Side-chain swaps in a nanobody modelled against an Enterococcus cecorum DUF234 protein

The target was a DUF234 domain-containing protein from Enterococcus cecorum, and the sequence used may represent one domain of it.

Target sequence: MGSIFEKICTEYLWERLLQNDLSFSFLDLASWWGKNPQTKKQEGIDIMGTFGHTSVFGECKWKNELVDTPVLDQLIHRSQMFPYVDNHYFLFSKTGFTLACQERAEQLDNVELVTLLIFLRICLKFNFAKSCLLC

The binder was a nanobody (VHH) of 121 residues, numbered sequentially along its chain rather than by an antibody scheme.

Starting sequence: QVQLVESGGGLVQPGGSLRLSCAASGITGPPRSVGWYRQAPGKQRELVARSLSPYKLKYADSVKGRFTISRDNDKSTVYLQMNSLKPEDTAVYYCNINLRDPDTVEDYDSWGQGTQVTVSS

Structure prediction before any mutation:
Amino acid sequence: MGSIFEKICTEYLWERLLQNDLSFSFLDLASWWGKNPQTKKQEGIDIMGTFGHTSVFGECKWKNELVDTPVLDQLIHRSQMFPYVDNHYFLFSKTGFTLACQERAEQLDNVELVTLLIFLRICLKFNFAKSCLLC
Amino acid sequence: QVQLVESGGGLVQPGGSLRLSCAASGITGPPRSVGWYRQAPGKQRELVARSLSPYKLKYADSVKGRFTISRDNDKSTVYLQMNSLKPEDTAVYYCNINLRDPDTVEDYDSWGQGTQVTVSS
């Protein structure tokens, strides 16, 4: 289910881009794995996309537990391995986010929190004329 | 060059509604953010509403629940729906668009000339 959810989250970002619904662009979206030069440990990023000085970083959580602030902070920390200056962060959750995570994300202009309900809204908005994996 | 033209202002009685529009031209990509500010005589310009995306909106406390910002990127237009208007909402309303210079990676603001909103019985 995790890799299927990551594919759904990837499609969400492509749909946002195609609908002119983002303030930035990317050329590709893929997972990333590698050694963090600061920690010397293998780390992963579920979704990463870049264009010029801009990048997008996504973390996808298909769990029954609410996603909390450390997940956001870890994603932001991992992004610091890369030289981009215009970073955008998306957390995707099956069940939603804790109040603390919501408040943390609200303080940041470059973070969006996405739940399954938002997926359904996007599917309904576009699905009358388009095929969509989320539906 | 980027140009912003506000419209939809006017005179309205308390409790009434207005919809402000801001038509943008000369934009070569989606804005970083869009917003509405207002300035009453003798006061500093203040934020009314700001949109970083359709899913990330900020409002001044004085307008929460009464005003709604939206945008149509296909038409390059920003809207402010103002309901339950009060005399203290009387001000010149300015459209703002924040843009990214692709060469310098620096953000910059573009401003409209403003549209007058007057709420008076």

The site on the target included a loop from Asn20 to Ser23, the nearby helical residues Arg16, Ile118 and Ile122, a patch formed by His53, Val85 and Asp86, and the stretch from Ala105 to Glu112. All structures and outcomes described here were computed, not measured. Each design was made from the best one so far, called the working design, and compared with it.

The first design carried R100K. The binder's Arg100, in CDR3, had packed against target Asp86 and formed a salt bridge with it. When this swap was introduced, predicted binding was weakened, and the variant could not be placed reliably. Lysine keeps the positive charge, so the loss suggested a need for arginine's longer reach or its flat guanidinium group, which can pair with both oxygens of a carboxylate.

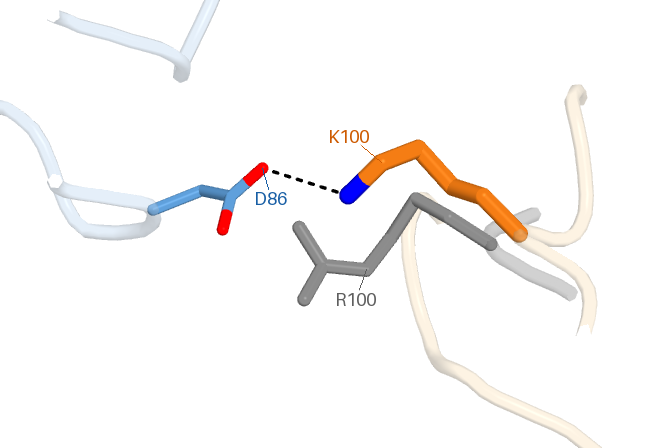
R100K beside target Asp86, with the old side chain in gray, the new one in orange and the target in blue. These views use one predicted model apiece and draw its polar contacts as dashes; only those that persist from model to model count as bonds in the text.

The next design combined R32G with R100K. The binder's Arg32, in CDR1, had shared target Asp86 with Arg100 through a salt bridge of its own and had hydrogen-bonded to target His88. Following these swaps, the modelled complex was much less stable, with no dependable pose. The drop exceeded that for R100K alone, suggesting that removing Arg32 had a further cost.

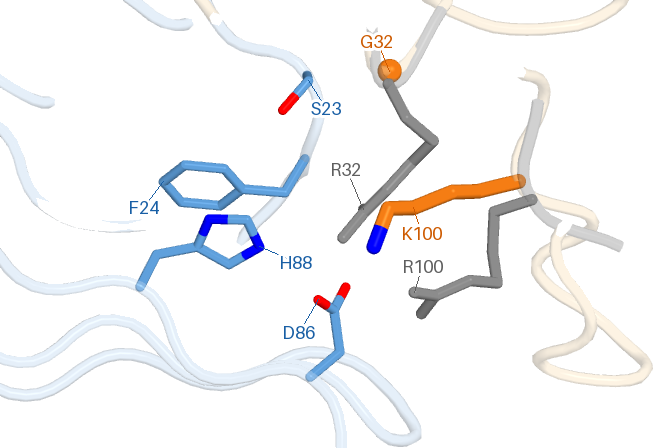
R32G and R100K, overlaid on the earlier pose, with target Ser23, Phe24, Asp86 and His88.

R32G was then paired with P31H, at a binder proline that had only grazed target Ser23. Predicted affinity fell far below that of the working design, and the binding geometry was uncertain. Loss of the arginine's contacts was again a plausible cause, although replacing a rigid proline and adding a glycine could also have loosened CDR1.

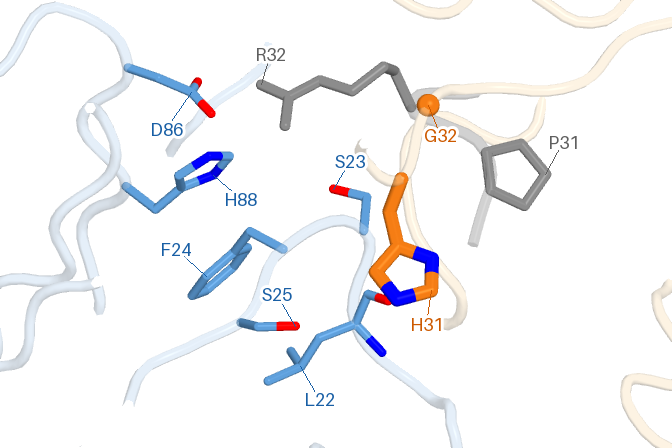
P31H and R32G, overlaid on the earlier pose, with target Leu22 to Ser25, Asp86 and His88.

In CDR2, R50G and K58R replaced binder residues that each formed a salt bridge with target Asp109. With these swaps in place, predicted binding was greatly weakened and no trustworthy pose emerged. K58R conserved charge, whereas R50G removed a whole side chain and may have destabilized the base of the loop, but their effects were not separated. The starting sequence remained the working design.

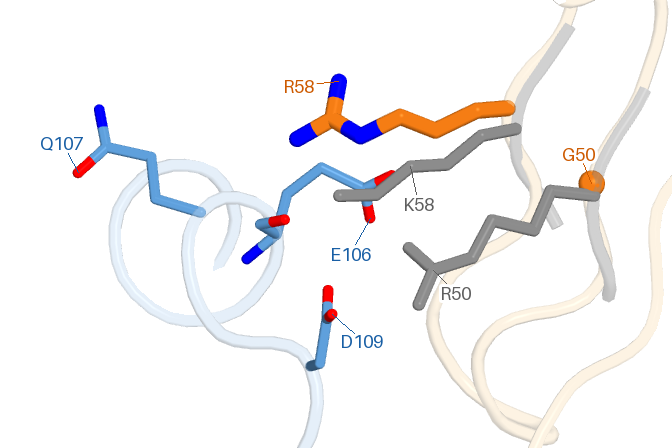
R50G and K58R, overlaid on the earlier pose, with target Glu106, Gln107 and Asp109.

L52W changed a CDR2 leucine that had packed against target Asp109. Following this swap, the complex was predicted to be more stable, and the variant became the working design. Trp52 kept the packing and added a hydrogen bond to Asp109, which an indole NH can donate and leucine cannot. The binder's Asp74 also gained a hydrogen bond to target Asn20. Meanwhile, Asp109 lost its salt bridges to binder Arg50 and Lys58 and its packing with binder Lys56. A broad ring with a polar edge apparently suited this spot well enough to offset those losses.

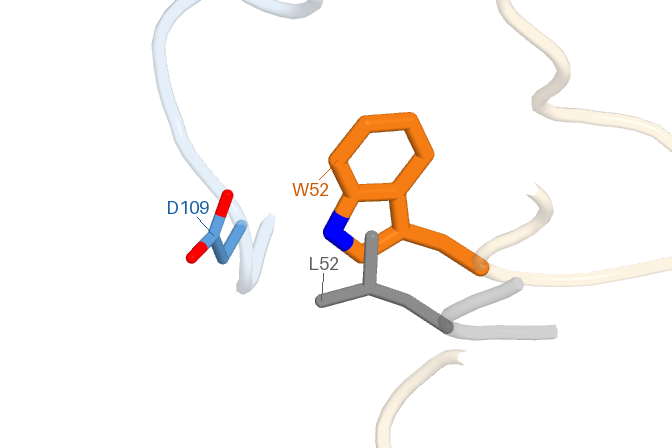
L52W beside target Asp109.

The following design added P30I and P54S. The binder's Pro30 had rested against target Asn20 and Leu22, and its Pro54 against target Asp21. Predicted affinity improved, and both swaps were carried forward. Ile30 extended the packing to target Ser23, while Ser54 hydrogen-bonded to Asp21 through both backbone and side chain. Proline has neither a backbone NH nor a hydroxyl, so serine was probably the better partner for this acid. Binder Ser53 gained a hydrogen bond to target Arg16, and binder Lys56 now packed against target Asp109 and Glu112. Trp52 lost its hydrogen bond, which was therefore unlikely to be essential.

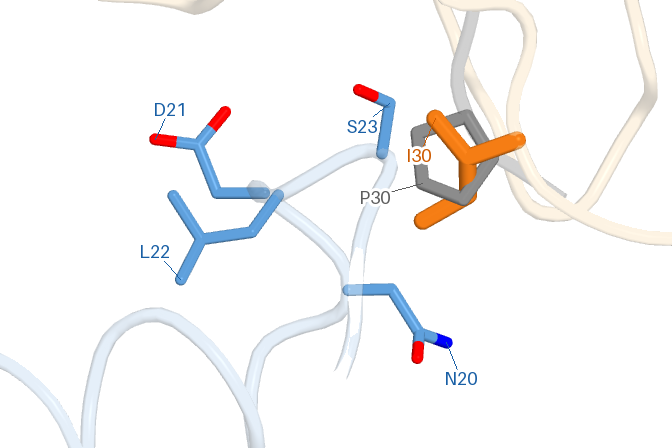
P30I beside target Asn20, Asp21, Leu22 and Ser23.

S53N and Y55S came next. The binder's Ser53 had hydrogen-bonded to target Arg16 and Glu112, and its Tyr55 had lain against target Arg16, Ile118 and Ile122. When these swaps were introduced, predicted binding was sharply weakened, leaving no reliable pose. Asparagine may have been too large for the space used by the serine hydroxyl, and Ser55 too short to cover Arg16. Either could have been responsible.

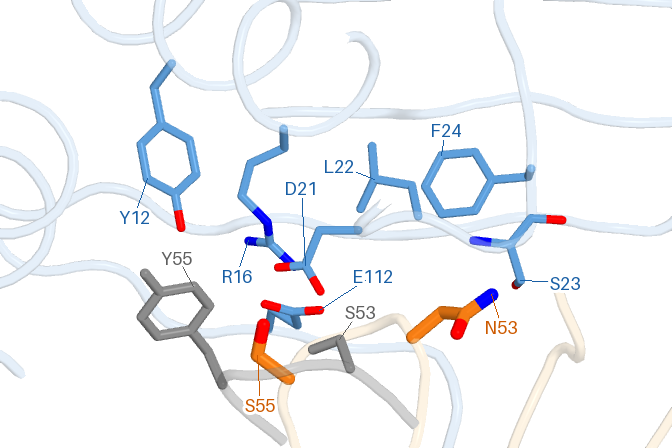
S53N and Y55S, overlaid on the earlier pose, with target residues including Arg16, Asp21 and Glu112.

G29F in CDR1 and D107E in CDR3 altered binder residues that had no persistent contact with the target. Following these swaps, the modelled complex was about equally stable, and the working design was kept. Neither new side chain engaged the target steadily, which probably explained the neutral result. Elsewhere, binder Arg32 gained a salt bridge to target Asp109 and the backbone of binder Asp103 hydrogen-bonded to target His53, while Tyr55 lost contact with the target's isoleucines.

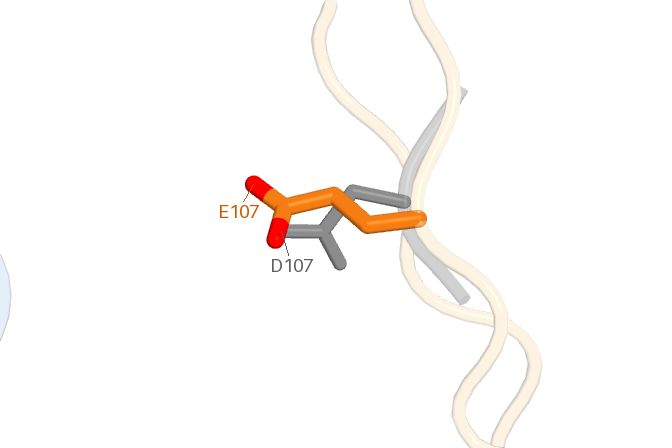
D107E, with no target residue close enough to be drawn.

Another design joined Y55Q with R100F, replacing the binder's tyrosine at target Arg16, Ile118 and Ile122 and its arginine at target Asp86. Predicted affinity was greatly diminished, and the variant had no well-defined placement. Phenylalanine cannot form a salt bridge, and glutamine offers less nonpolar surface than tyrosine, but this design alone could not show which mattered.

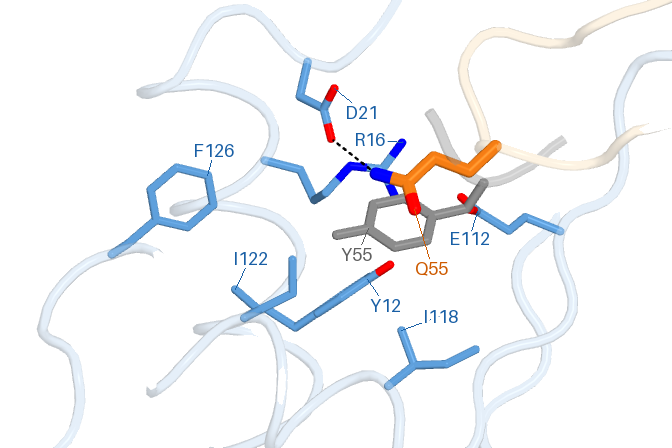
Y55Q among target residues including Tyr12, Arg16, Ile118 and Ile122.

R100K was next combined with V105G. The binder's Arg100 still paired with target Asp86, and its Val105 packed against target His53. With both swaps introduced, predicted binding was much weaker and the pose was unresolved. Lysine had already fared poorly at position 100, and glycine probably added to the cost by removing the valine's packing and making CDR3 more flexible.

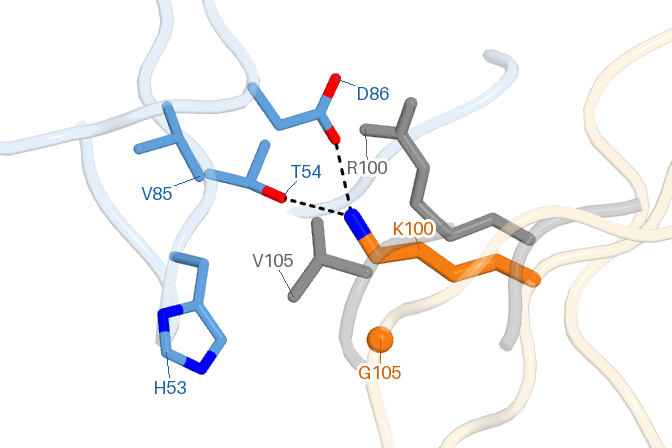
R100K and V105G with target His53, Thr54, Val85 and Asp86.

S54K and P102Q replaced the binder serine that hydrogen-bonded to target Asp21 and a CDR3 proline with no lasting target contact. Following these swaps, the complex was predicted to be far less stable and could not be modelled with confidence. Although lysine complements aspartate in charge, it may have been too long to reproduce serine's close hydrogen bonding. Loss of the proline could also have changed the shape of CDR3.

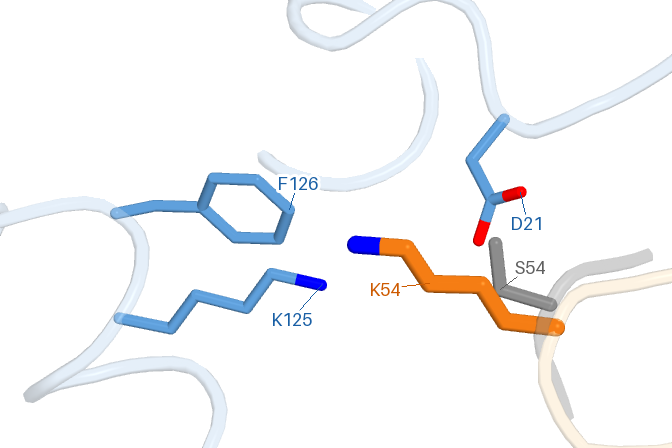
S54K, overlaid on the earlier pose, with target Asp21, Lys125 and Phe126.

S53P and Y55R again changed the binder's serine at target Arg16 and Glu112 and its tyrosine at target Arg16, Ile118 and Ile122. Predicted affinity dropped steeply, and no credible pose was found. Proline removed the hydroxyl and constrained the backbone, while Arg55 would have brought a positive charge close to target Arg16. Both were plausible penalties.

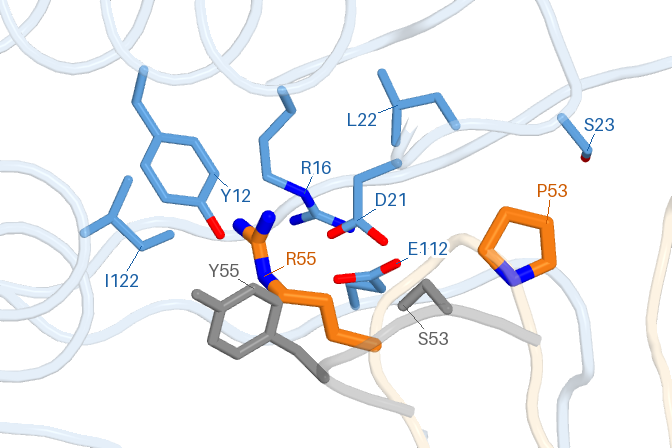
S53P and Y55R, overlaid on the earlier pose, with target residues including Arg16, Glu112 and Ile122.

I30P restored the original proline where the binder's Ile30 had packed against target Asn20, Leu22 and Ser23. When this reversion was introduced, predicted binding was weakened. Pro30 only brushed Leu22 and Ser23. Because it was made alone, the swap showed that isoleucine contributed in its own right, probably by reaching farther across the target loop.

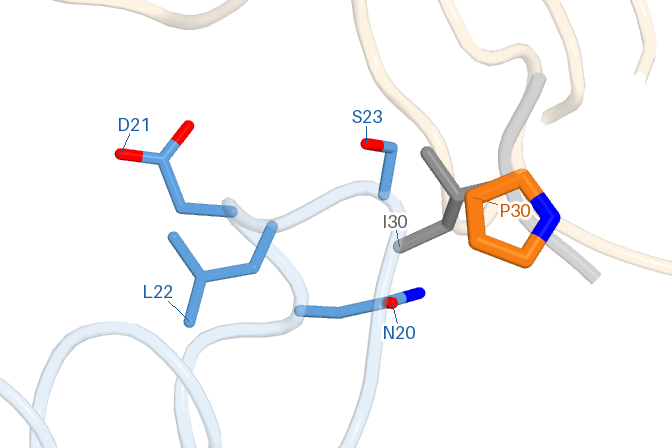
I30P beside target Asn20, Asp21, Leu22 and Ser23.

S53Q was tested with P102A, exchanging the binder's hydrogen-bonding partner for target Arg16 and Glu112 and the proline that had no steady contact. Following these swaps, the modelled complex was much less stable and its geometry was uncertain. Asparagine, proline and glutamine at position 53 had now all accompanied large losses, consistent with a tight polar site suited to serine. None was tested alone, however, and Pro102 might also have mattered.

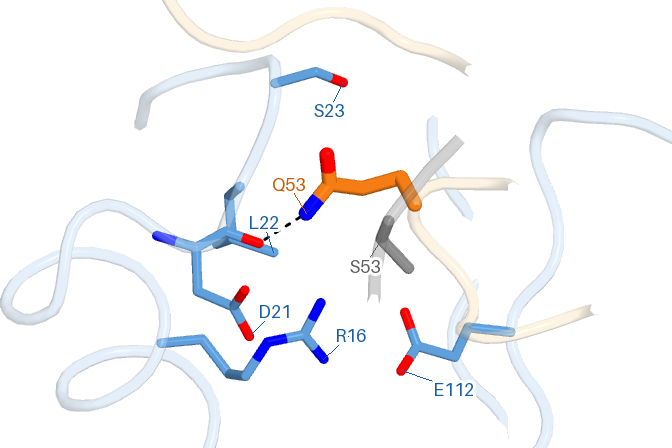
S53Q with target Arg16, Asp21, Leu22, Ser23 and Glu112.

Y55Q was then combined with L99R. The binder's Tyr55 had covered target Arg16, Ile118 and Ile122, whereas its Leu99, in CDR3, had made no sustained contact. Predicted affinity rose above that of the working design, and both swaps were adopted. Gln55 packed only against Arg16, and Arg99 did not steadily touch the target. Binder Arg32 moved its salt bridge from target Asp86 to Asp109, binder Ser53 gained packing against target Asp21, and the backbone of binder Asp103 hydrogen-bonded to target His53. Similar contacts had appeared with G29F and D107E without benefit, so the contacts did not clearly explain the gain, and neither swap could be credited alone.

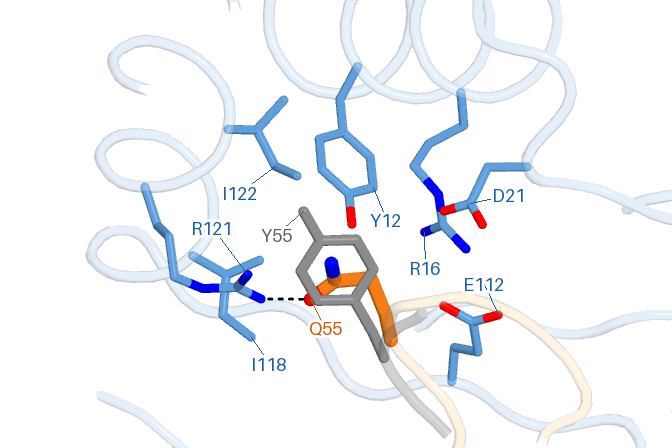
Y55Q among target residues including Arg16, Ile118, Arg121 and Ile122.

R100F was applied by itself to this working design, in which binder Arg100 still packed against target Asp86 and formed a salt bridge with it. When the swap was introduced, predicted binding was greatly weakened, with no dependable pose. An uncharged ring probably left Asp86 without a suitable partner. This also pointed to R100F as the likely cause of the earlier loss when it was paired with Y55Q.

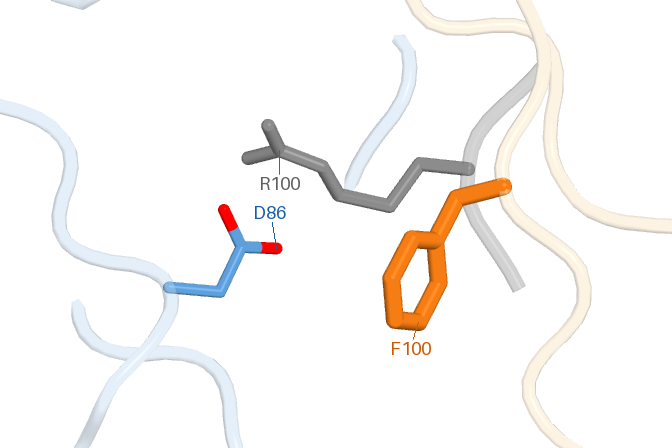
R100F, overlaid on the earlier pose, beside target Asp86.

The best design overall carried P30I, L52W, P54S, Y55Q and L99R. Its interface was modelled with confidence, and it was predicted to bind far better than the starting nanobody.

Final sequence: QVQLVESGGGLVQPGGSLRLSCAASGITGIPRSVGWYRQAPGKQRELVARSWSSQKLKYADSVKGRFTISRDNDKSTVYLQMNSLKPEDTAVYYCNINRRDPDTVEDYDSWGQGTQVTVSS

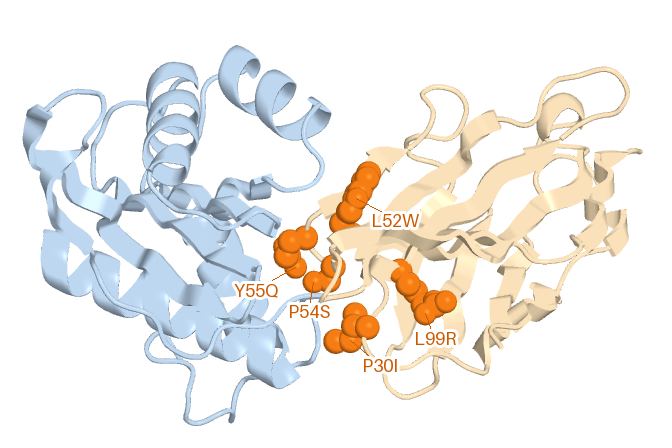
The final complex, with the target in pale blue, the binder in pale orange and the side chains that differ from the start as orange spheres.

Taken together, the predictions favored a binder that engaged the target's acidic residues with side chains of suitable shape as well as charge. Single swaps gave the clearest support: arginine at binder position 100 for target Asp86, tryptophan at 52 against target Asp109, and isoleucine at 30 across target Asn20, Leu22 and Ser23. Paired swaps suggested small hydroxyl side chains at 53, for target Arg16 and Glu112, and at 54, for target Asp21. They also supported keeping Arg32 near the target's aspartates and Val105 against target His53 and Val85. Glutamine at 55, accompanied by Arg99, sufficed to cover target Arg16 without an aromatic ring. Binder Lys56 hydrogen-bonded to the target backbone at Ala105, Leu108 and Val111, and binder Asn73 to the backbone of target Asn20, although neither was varied.

The predictions disfavored lysine or phenylalanine at binder position 100 and proline at 30. With less certainty, because the swaps came in pairs, they also argued against replacing Ser53 or Ser54 with larger residues, placing serine or arginine at 55, and reducing Arg32, Arg50 or Val105 to glycine.